# Side-chain choices in a minibinder for a SWIM-type domain protein

The target is a SWIM-type domain-containing protein from Vulcanisaeta, or possibly one domain of it. Its site combines an exposed strand edge with neighbouring helices and loops.

Target sequence: MVSRDVILDYVNRANGEWVIRGRVRSRSRPGTWHSVEVRIRRSRDGYISIIGKCDCEAFTRGRMVCWHILHLTNVFIRNRRKVSNEFGVFIN

Starting minibinder, 85 residues: NILILRIKFFEEDGLLKAKMRQIIIDGDKEIEENFLFIFRKDKLSVYVYDENGKLYYYEVKIPKNISKDDILSVLGKASQGYKNF

Predicted starting complex, target first:
């Protein structure tokens, strides 16, 4: 567990892409967790590409970048060395 | 729904800037918005082209010492500002 409000279920890196799946605790509905998937890639042209999915209402009904996608991404980035060791993924 | 973000940071005129393309896919509909962020001392200048090509400009107050680990959250929050117009 890398955070009290985030559980990482899957972390892998292949062909320059990180795939992270996890659950993020809802702040508005206690006891509820949202399933989140994020794919992160750094292109040779200097762009960072992020592809995200979340099952929360803000994302599914509101067509907005929900905080759960951003929070999973930040928690992963902040802890990527520790997480890589835990999931057996090597960082270059 | 699927979120696609493409972000590039660059320096121009002595200022840190970011270009961000945001696409939300909802079934057969896509909503694309394009952002330019300009980091200033204590604020973020934001230019937005919305899905219809309309241009918005606004500024958002930001903490002076944003860590690199928080920058995506800052940009994400700032990107919502034009919806108040």
């Amino acid at each position: 567990m890398v955070s009290r409000d985030v559980i990482l279920d899957y972390v892998n890196r292949a062909n320059g892409e990180w795939v992270i799946r996890g659950r993020v605790r809802s702040r508005s509905r206690p006891g509820t967790w949202h399933s989140v998937e994020v794919r992160i890639r750094r292109s040779r042209d200097g762009y960072i590409s992020i592809i995200g999915k979340c099952d929360c209402e803000a994302f599914t009904r509101g067509r907005m970048v929900c905080w759960h996608i951003l929070h999973l991404t930040n928690v992963f980035i902040r802890n990527r060395r520790k997480v890589s060791n835990e999931f057996g993924v090597f960082i270059n | 729904n699927i979120l696609i973000l493409r972000i590039k940071f660059f320096e121009e005129d002595g200022l840190l800037k970011a270009k961000m393309r945001q696409i939300i896919i909802d079934g057969d509909k896509e909503i694309e918005e394009n952002f330019l962020f300009i980091f200033r001392k204590d604020k973020l200048s934001v230019y937005v082209y919305d899905e219809n090509g309309k241009l918005y400009y606004y500024e958002v107050k930001i903490p002076k010492n944003i860590s690199k680990d928080d920058i995506l959250s800052v940009l994400g929050k700032a990107s919502q500002g034009y919806k108040n117009f």

Every structure and outcome here is a computed prediction, not an experimental measurement.

Initially, binder L3, L5 and I7 form backbone hydrogen bonds with target G52, I50 and I48, while the binder's helix lies against target T73 and R78. Each step makes replacements in the incumbent, the best binder so far.

## Step 1: N1->G

Problem: Binder N1, in the opening loop, rests on target F59 and T60 and hydrogen-bonds to their backbone. Quick check on N1->G: gain, loss, or wash?

Solution: A predicted gain, making this the incumbent. G1 forms a backbone hydrogen bond with target C54, and binder I4 picks up target I51. Glycine's flexibility may let the strand pairing extend.

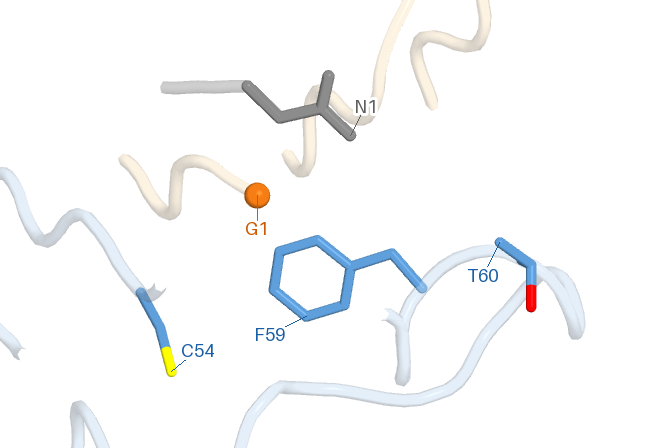
N1->G beside target C54, F59 and T60, with the old side chain gray, the new one orange and target residues blue. Only one of the repeated predictions is pictured each time, with dashes for its possible hydrogen bonds; the discussion ignores those that don't recur across predictions.

## Step 2: E59->D + S73->I

Problem: Binder E59, in strand 5, has no lasting target contact; helix residue S73 touches target N74 and hydrogen-bonds to it through its own backbone. Would the variant bind more weakly than the incumbent, or more strongly?

Solution: More strongly, by prediction, and both replacements stay. I73 meets target L70, H71 and N74, while D59 stays out of contact. Added hydrophobic packing is a plausible cause, though neither replacement is tested alone.

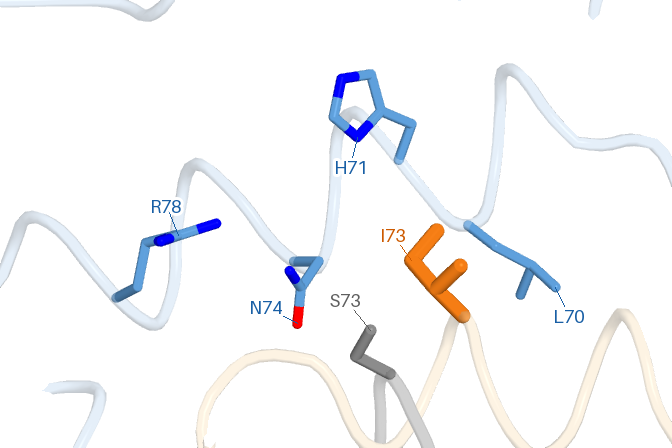
S73->I with target L70, H71, N74 and R78.

## Step 3: I2->F + G76->D

Problem: Binder I2, in strand 1, grazes target I51, G52 and F59; helix residue G76 grazes target L70. Does the variant retain, exceed, or fall short of the incumbent's binding?

Solution: It is predicted to fall short. F2 meets target K53, and D76 meets target L70, which binder I73 no longer touches. A carboxylate against leucine may be costly, but F2 could also contribute.

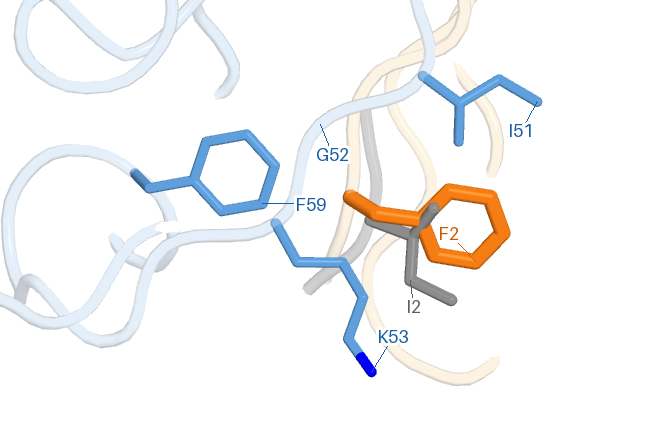
I2->F with target I51, G52, K53 and F59.

## Step 4: K29->E + G76->N

Problem: Binder K29, in strand 3, has no regular partner on the target, and G76 only brushes target L70. Is this pair a gain, a loss, or a wash?

Solution: A computed wash, so the incumbent stays. N76 reaches target V65 and L70, while E29 finds no partner. Binder L72 loses target T73 and binder I73 loses target H71, so the helix may simply be trading contacts.

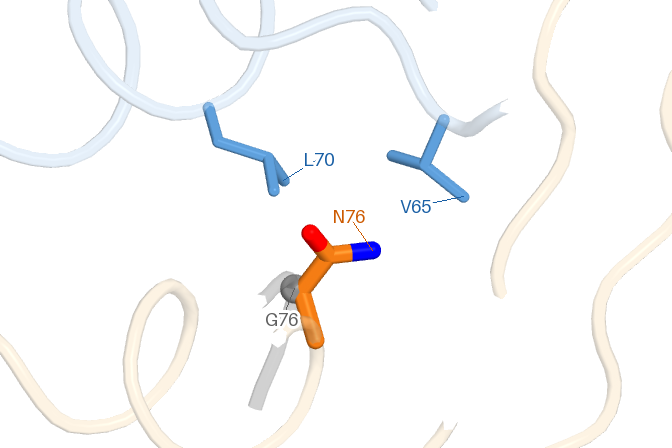
G76->N with target V65 and L70.

## Step 5: Q22->K

Problem: Binder Q22, in strand 2, lies against target V65. Would Q22->K make binding weaker or stronger?

Solution: Probably neither; the predictions are roughly equal, and the incumbent stands. K22 also lies against target V65, presumably because lysine's methylene chain can substitute for glutamine's.

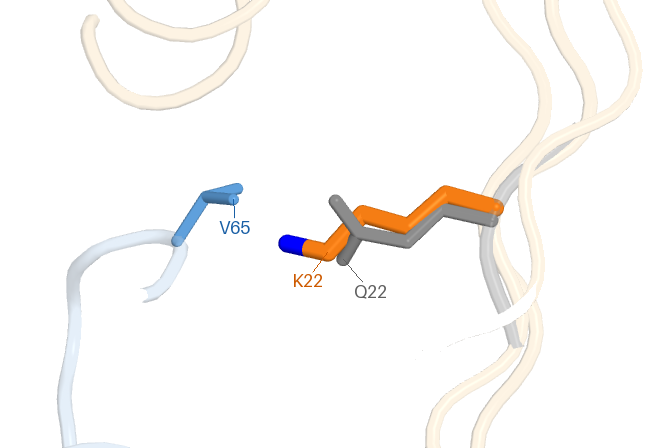
Q22->K with target V65.

## Step 6: R6->I + F39->D

Problem: Binder R6, in strand 1, makes a salt bridge with target D45, touches target Y47 and hydrogen-bonds to target S49. Binder F39, in strand 3, lacks a stable target contact. Does the variant match, beat, or trail the incumbent?

Solution: It trails far behind in predicted binding, and no reliable bound arrangement emerges. Isoleucine cannot make arginine's polar bonds, and exchanging phenylalanine for a charge may destabilize the binder's fold. Either could be responsible.

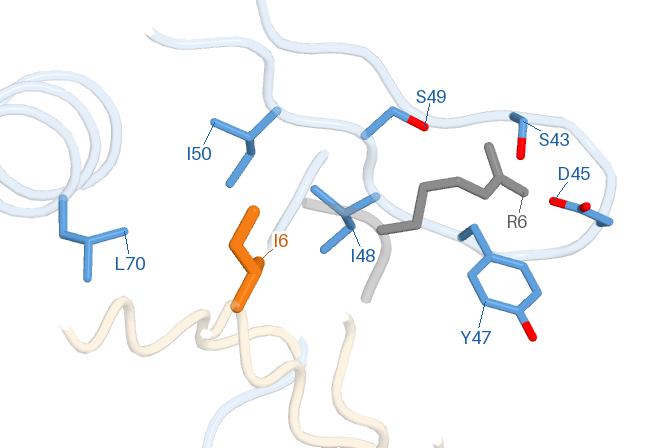
R6->I laid onto the earlier design's pose, near target D45, Y47 and S49.

## Step 7: I2->N + K68->I

Problem: Binder I2 skims target I51, G52 and F59, and helix residue K68 skims target F90, I91 and N92. Gain, loss, or wash?

Solution: A predicted loss. N2 touches target K53, and I68 holds no lasting contact. Asparagine favors strands less than isoleucine does, which might matter here, but its effect cannot be separated from that of I68.

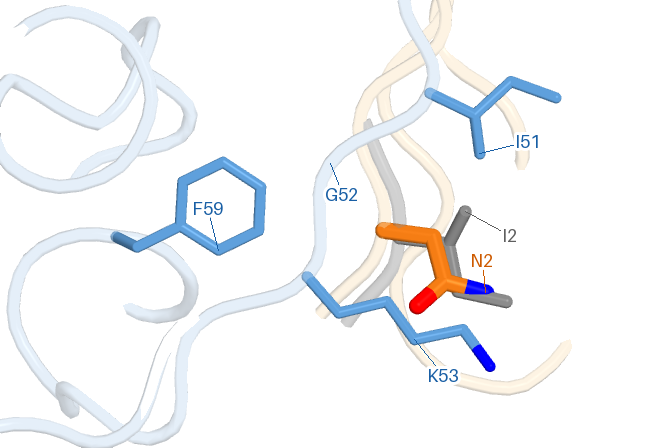
I2->N with target I51, G52, K53 and F59.

## Step 8: Q80->N

Problem: Binder Q80, in the helix, rests against target M64. Would the shorter amide give weaker or stronger binding?

Solution: Expected binding is about equal, and the replacement is not kept. N80 touches target V65 and hydrogen-bonds to its backbone. Binder Q22 loses that same valine, which may offset the new bond.

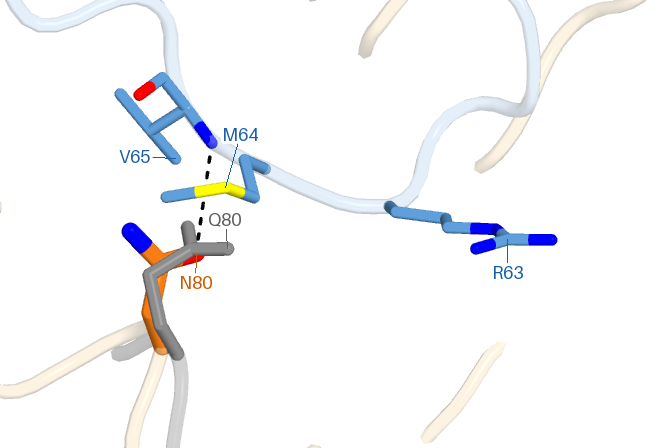
Q80->N with target R63, M64 and V65.

## Step 9: K8->W

Problem: Binder K8, in strand 1, hydrogen-bonds to the backbone of target D45 and touches target G46 and Y47. Does K8->W retain, exceed, or fall short of the incumbent's binding?

Solution: It retains it, as modelled, leaving the incumbent in place. W8 still covers target Y47. Binder R6 loses its polar bonds while binder D26 gains a salt bridge with target R63, perhaps an even exchange.

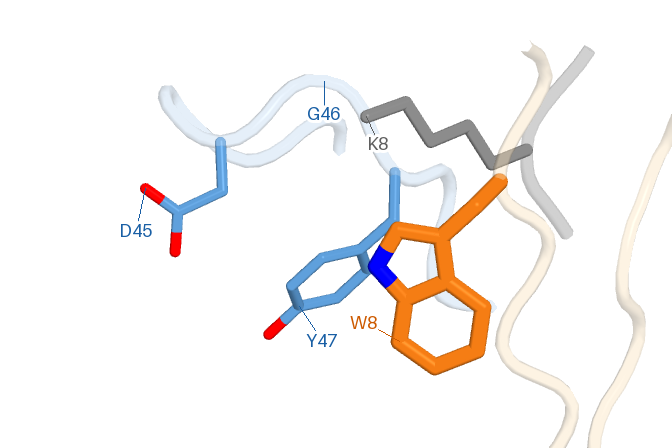
K8->W with target D45, G46 and Y47.

## Step 10: Q22->K + Q80->N

Problem: Binder Q22 touches target V65, and binder Q80 touches target M64. Are the two replacements together a gain, a loss, or a wash?

Solution: A predicted gain, and this becomes the incumbent. K22 holds target V65, while N80 bonds to that valine's backbone and touches target M64. Binder D26 also forms a salt bridge with target R63. Each replacement is neutral alone, so they appear to cooperate, perhaps because lysine keeps the valine contact that glutamine loses alongside N80.

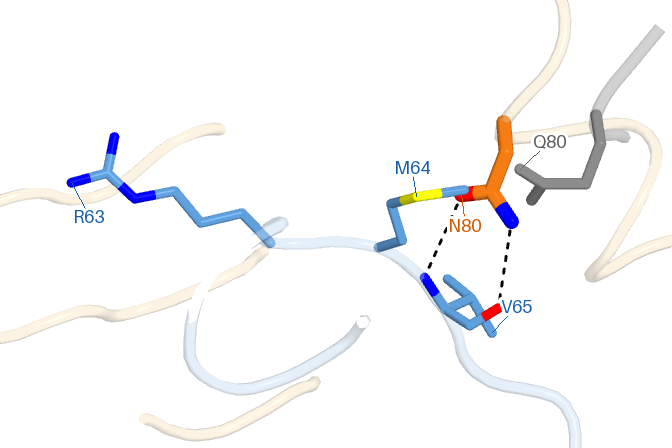
Q80->N beside target R63, M64 and V65.

## Step 11: E33->Y

Problem: Binder E33, in strand 3, makes no consistent target contact. Would the tyrosine variant bind more weakly or more strongly?

Solution: More weakly, the prediction says. Y33 only just reaches target R63, and the contacts do not explain the decline.

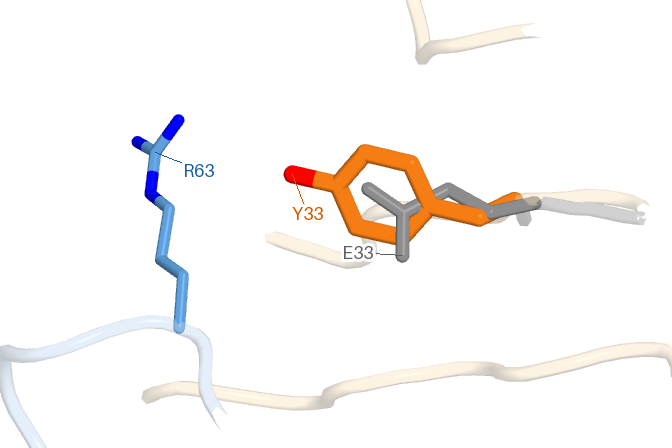
E33->Y with target R63.

## Step 12: Y49->F

Problem: Binder Y49, in strand 4, has no regular target partner. Does Y49->F match, exceed, or fall below the incumbent's binding?

Solution: It is predicted to match it and is not adopted. No contacts change, probably because the deleted hydroxyl lies away from the interface.

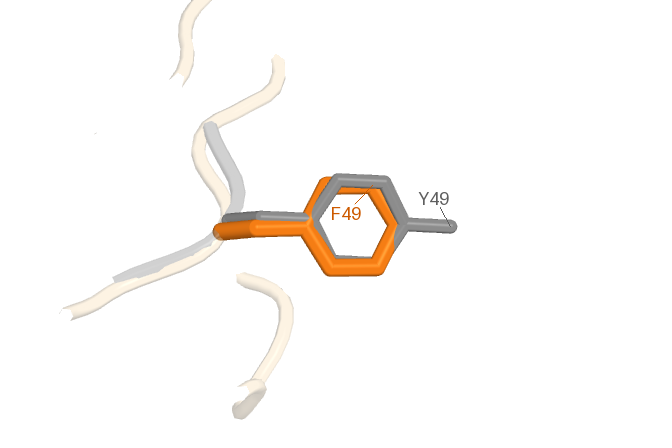
Y49->F, with no target residue close enough to draw.

## Step 13: E12->K + E51->S

Problem: Neither binder E12, in strand 1, nor binder E51, in a loop, steadily touches the target. Is replacing both acids a gain, a loss, or a wash?

Solution: A computed wash, so the incumbent remains. Neither new residue engages the target, suggesting that these charges are too distant to matter much.

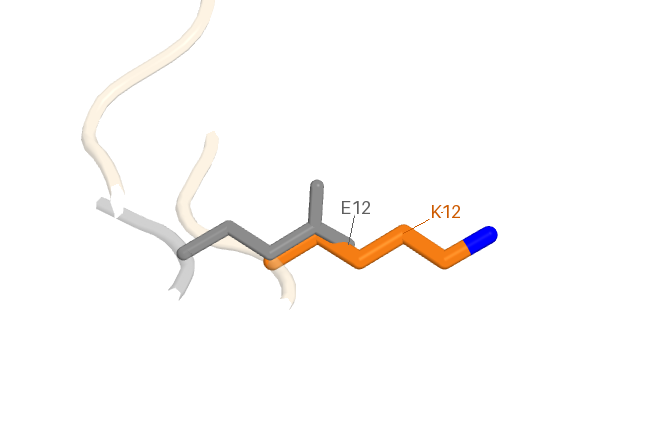
E12->K, with no target residue near enough to show.

## Step 14: K8->S + D26->E

Problem: Binder K8 bonds to the backbone of target D45 and touches target Y47. Binder D26, in strand 2, lies against target R63 in a salt bridge. Would the variant bind more weakly or more strongly?

Solution: Weaker binding is expected. S8 keeps the tyrosine contact without the hydrogen bond, and E26 keeps the salt bridge without the packing. W8 also lacks that hydrogen bond at no evident cost, so serine's small size or glutamate's extra length seems a likelier cause.

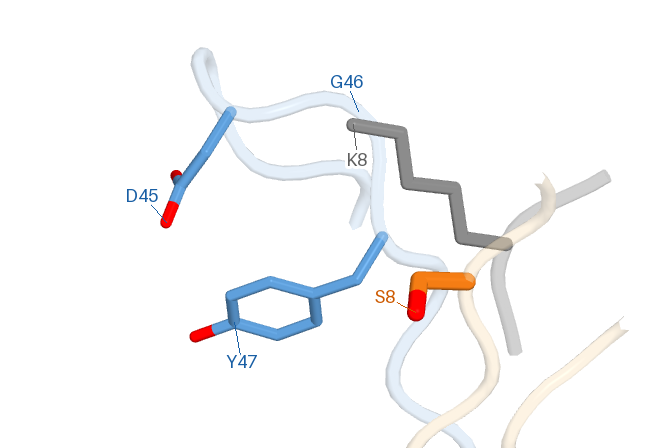
K8->S with target D45, G46 and Y47.

## Step 15: G1->W + L3->D

Problem: Binder G1 now only brushes target K53 and F59. Binder L3 pairs with the backbone of target G52 and nestles among target F59, V65 and I69. Does the variant retain, exceed, or fall short of the incumbent's binding?

Solution: It falls far short in the prediction, with no dependable placement on the target. Aspartate would put a charge into a hydrophobic patch, a likely penalty, although tryptophan's bulk may also interfere.

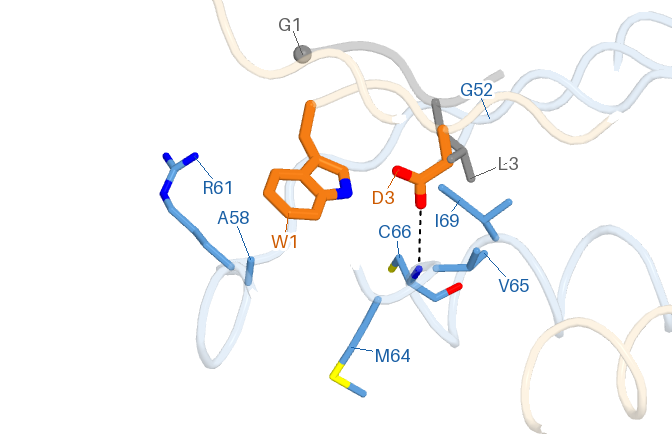
G1->W + L3->D near target G52, M64, V65, C66 and I69.

## Step 16: K8->H + G76->F

Problem: Binder K8 engages target D45 and Y47, while binder G76 lightly touches target V65 and L70. Gain, loss, or wash?

Solution: A large predicted loss. H8 keeps only target Y47, and F76 presses against target I50, L70 and T73. Meanwhile, binder K22 loses target V65 and binder D26 loses its salt bridge. The phenyl ring may wedge the binder away from that target loop, though H8 could share the blame.

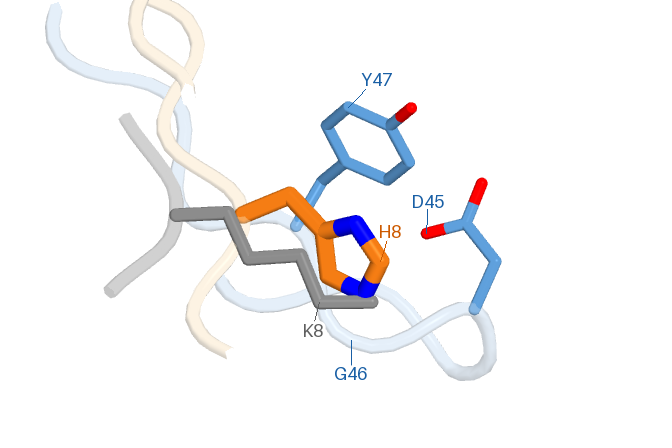
K8->H with target D45, G46 and Y47.

## The resulting design

The best design comes from step 10 and carries N1->G + Q22->K + E59->D + S73->I + Q80->N. It is predicted to bind far better than the start, with a confidently modelled interface.

Final sequence: GILILRIKFFEEDGLLKAKMRKIIIDGDKEIEENFLFIFRKDKLSVYVYDENGKLYYYDVKIPKNISKDDILIVLGKASNGYKNF

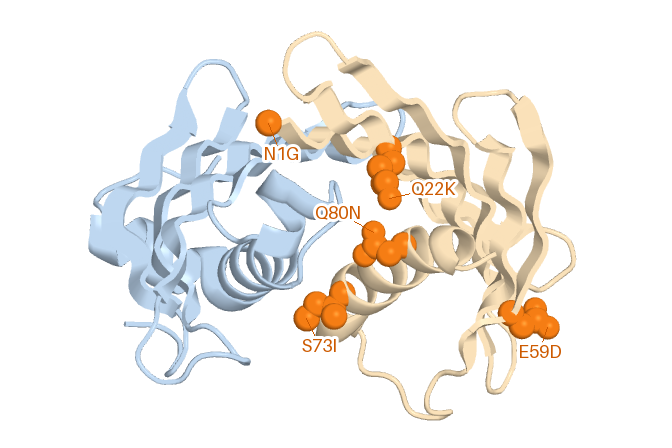
The whole final complex, with the target pale blue, the binder pale orange and side chains that differ from the start as orange spheres.

## What this target wants

The predictions favor a binder strand whose positions 3, 5 and 7 pair with target G52, I50 and I48. Along the binder, they favor glycine at 1, leucine at 3 for the hydrophobic patch, and arginine at 6 beside target Y47 and S49. A large side chain at 8, lysine or tryptophan, suits target Y47.

On the binder's helix, the favored design sets hydrophobic L72 and I73 against target L70 and keeps glycine at 76, where asparagine also appears tolerable. The target loop from R63 to V65 is best served by binder K22 and N80 together, with binder D26 supplying a negative charge for the arginine.

Within the binder, the predictions argue against tyrosine at 33 and, most strongly, against aspartate at 3 or 39, isoleucine at 6, phenylalanine at 76, tryptophan at 1 and histidine at 8. Replacing I2 or putting aspartate at 76 also looks risky. Apart from position 33, these warnings come from paired replacements, so individual blame remains uncertain.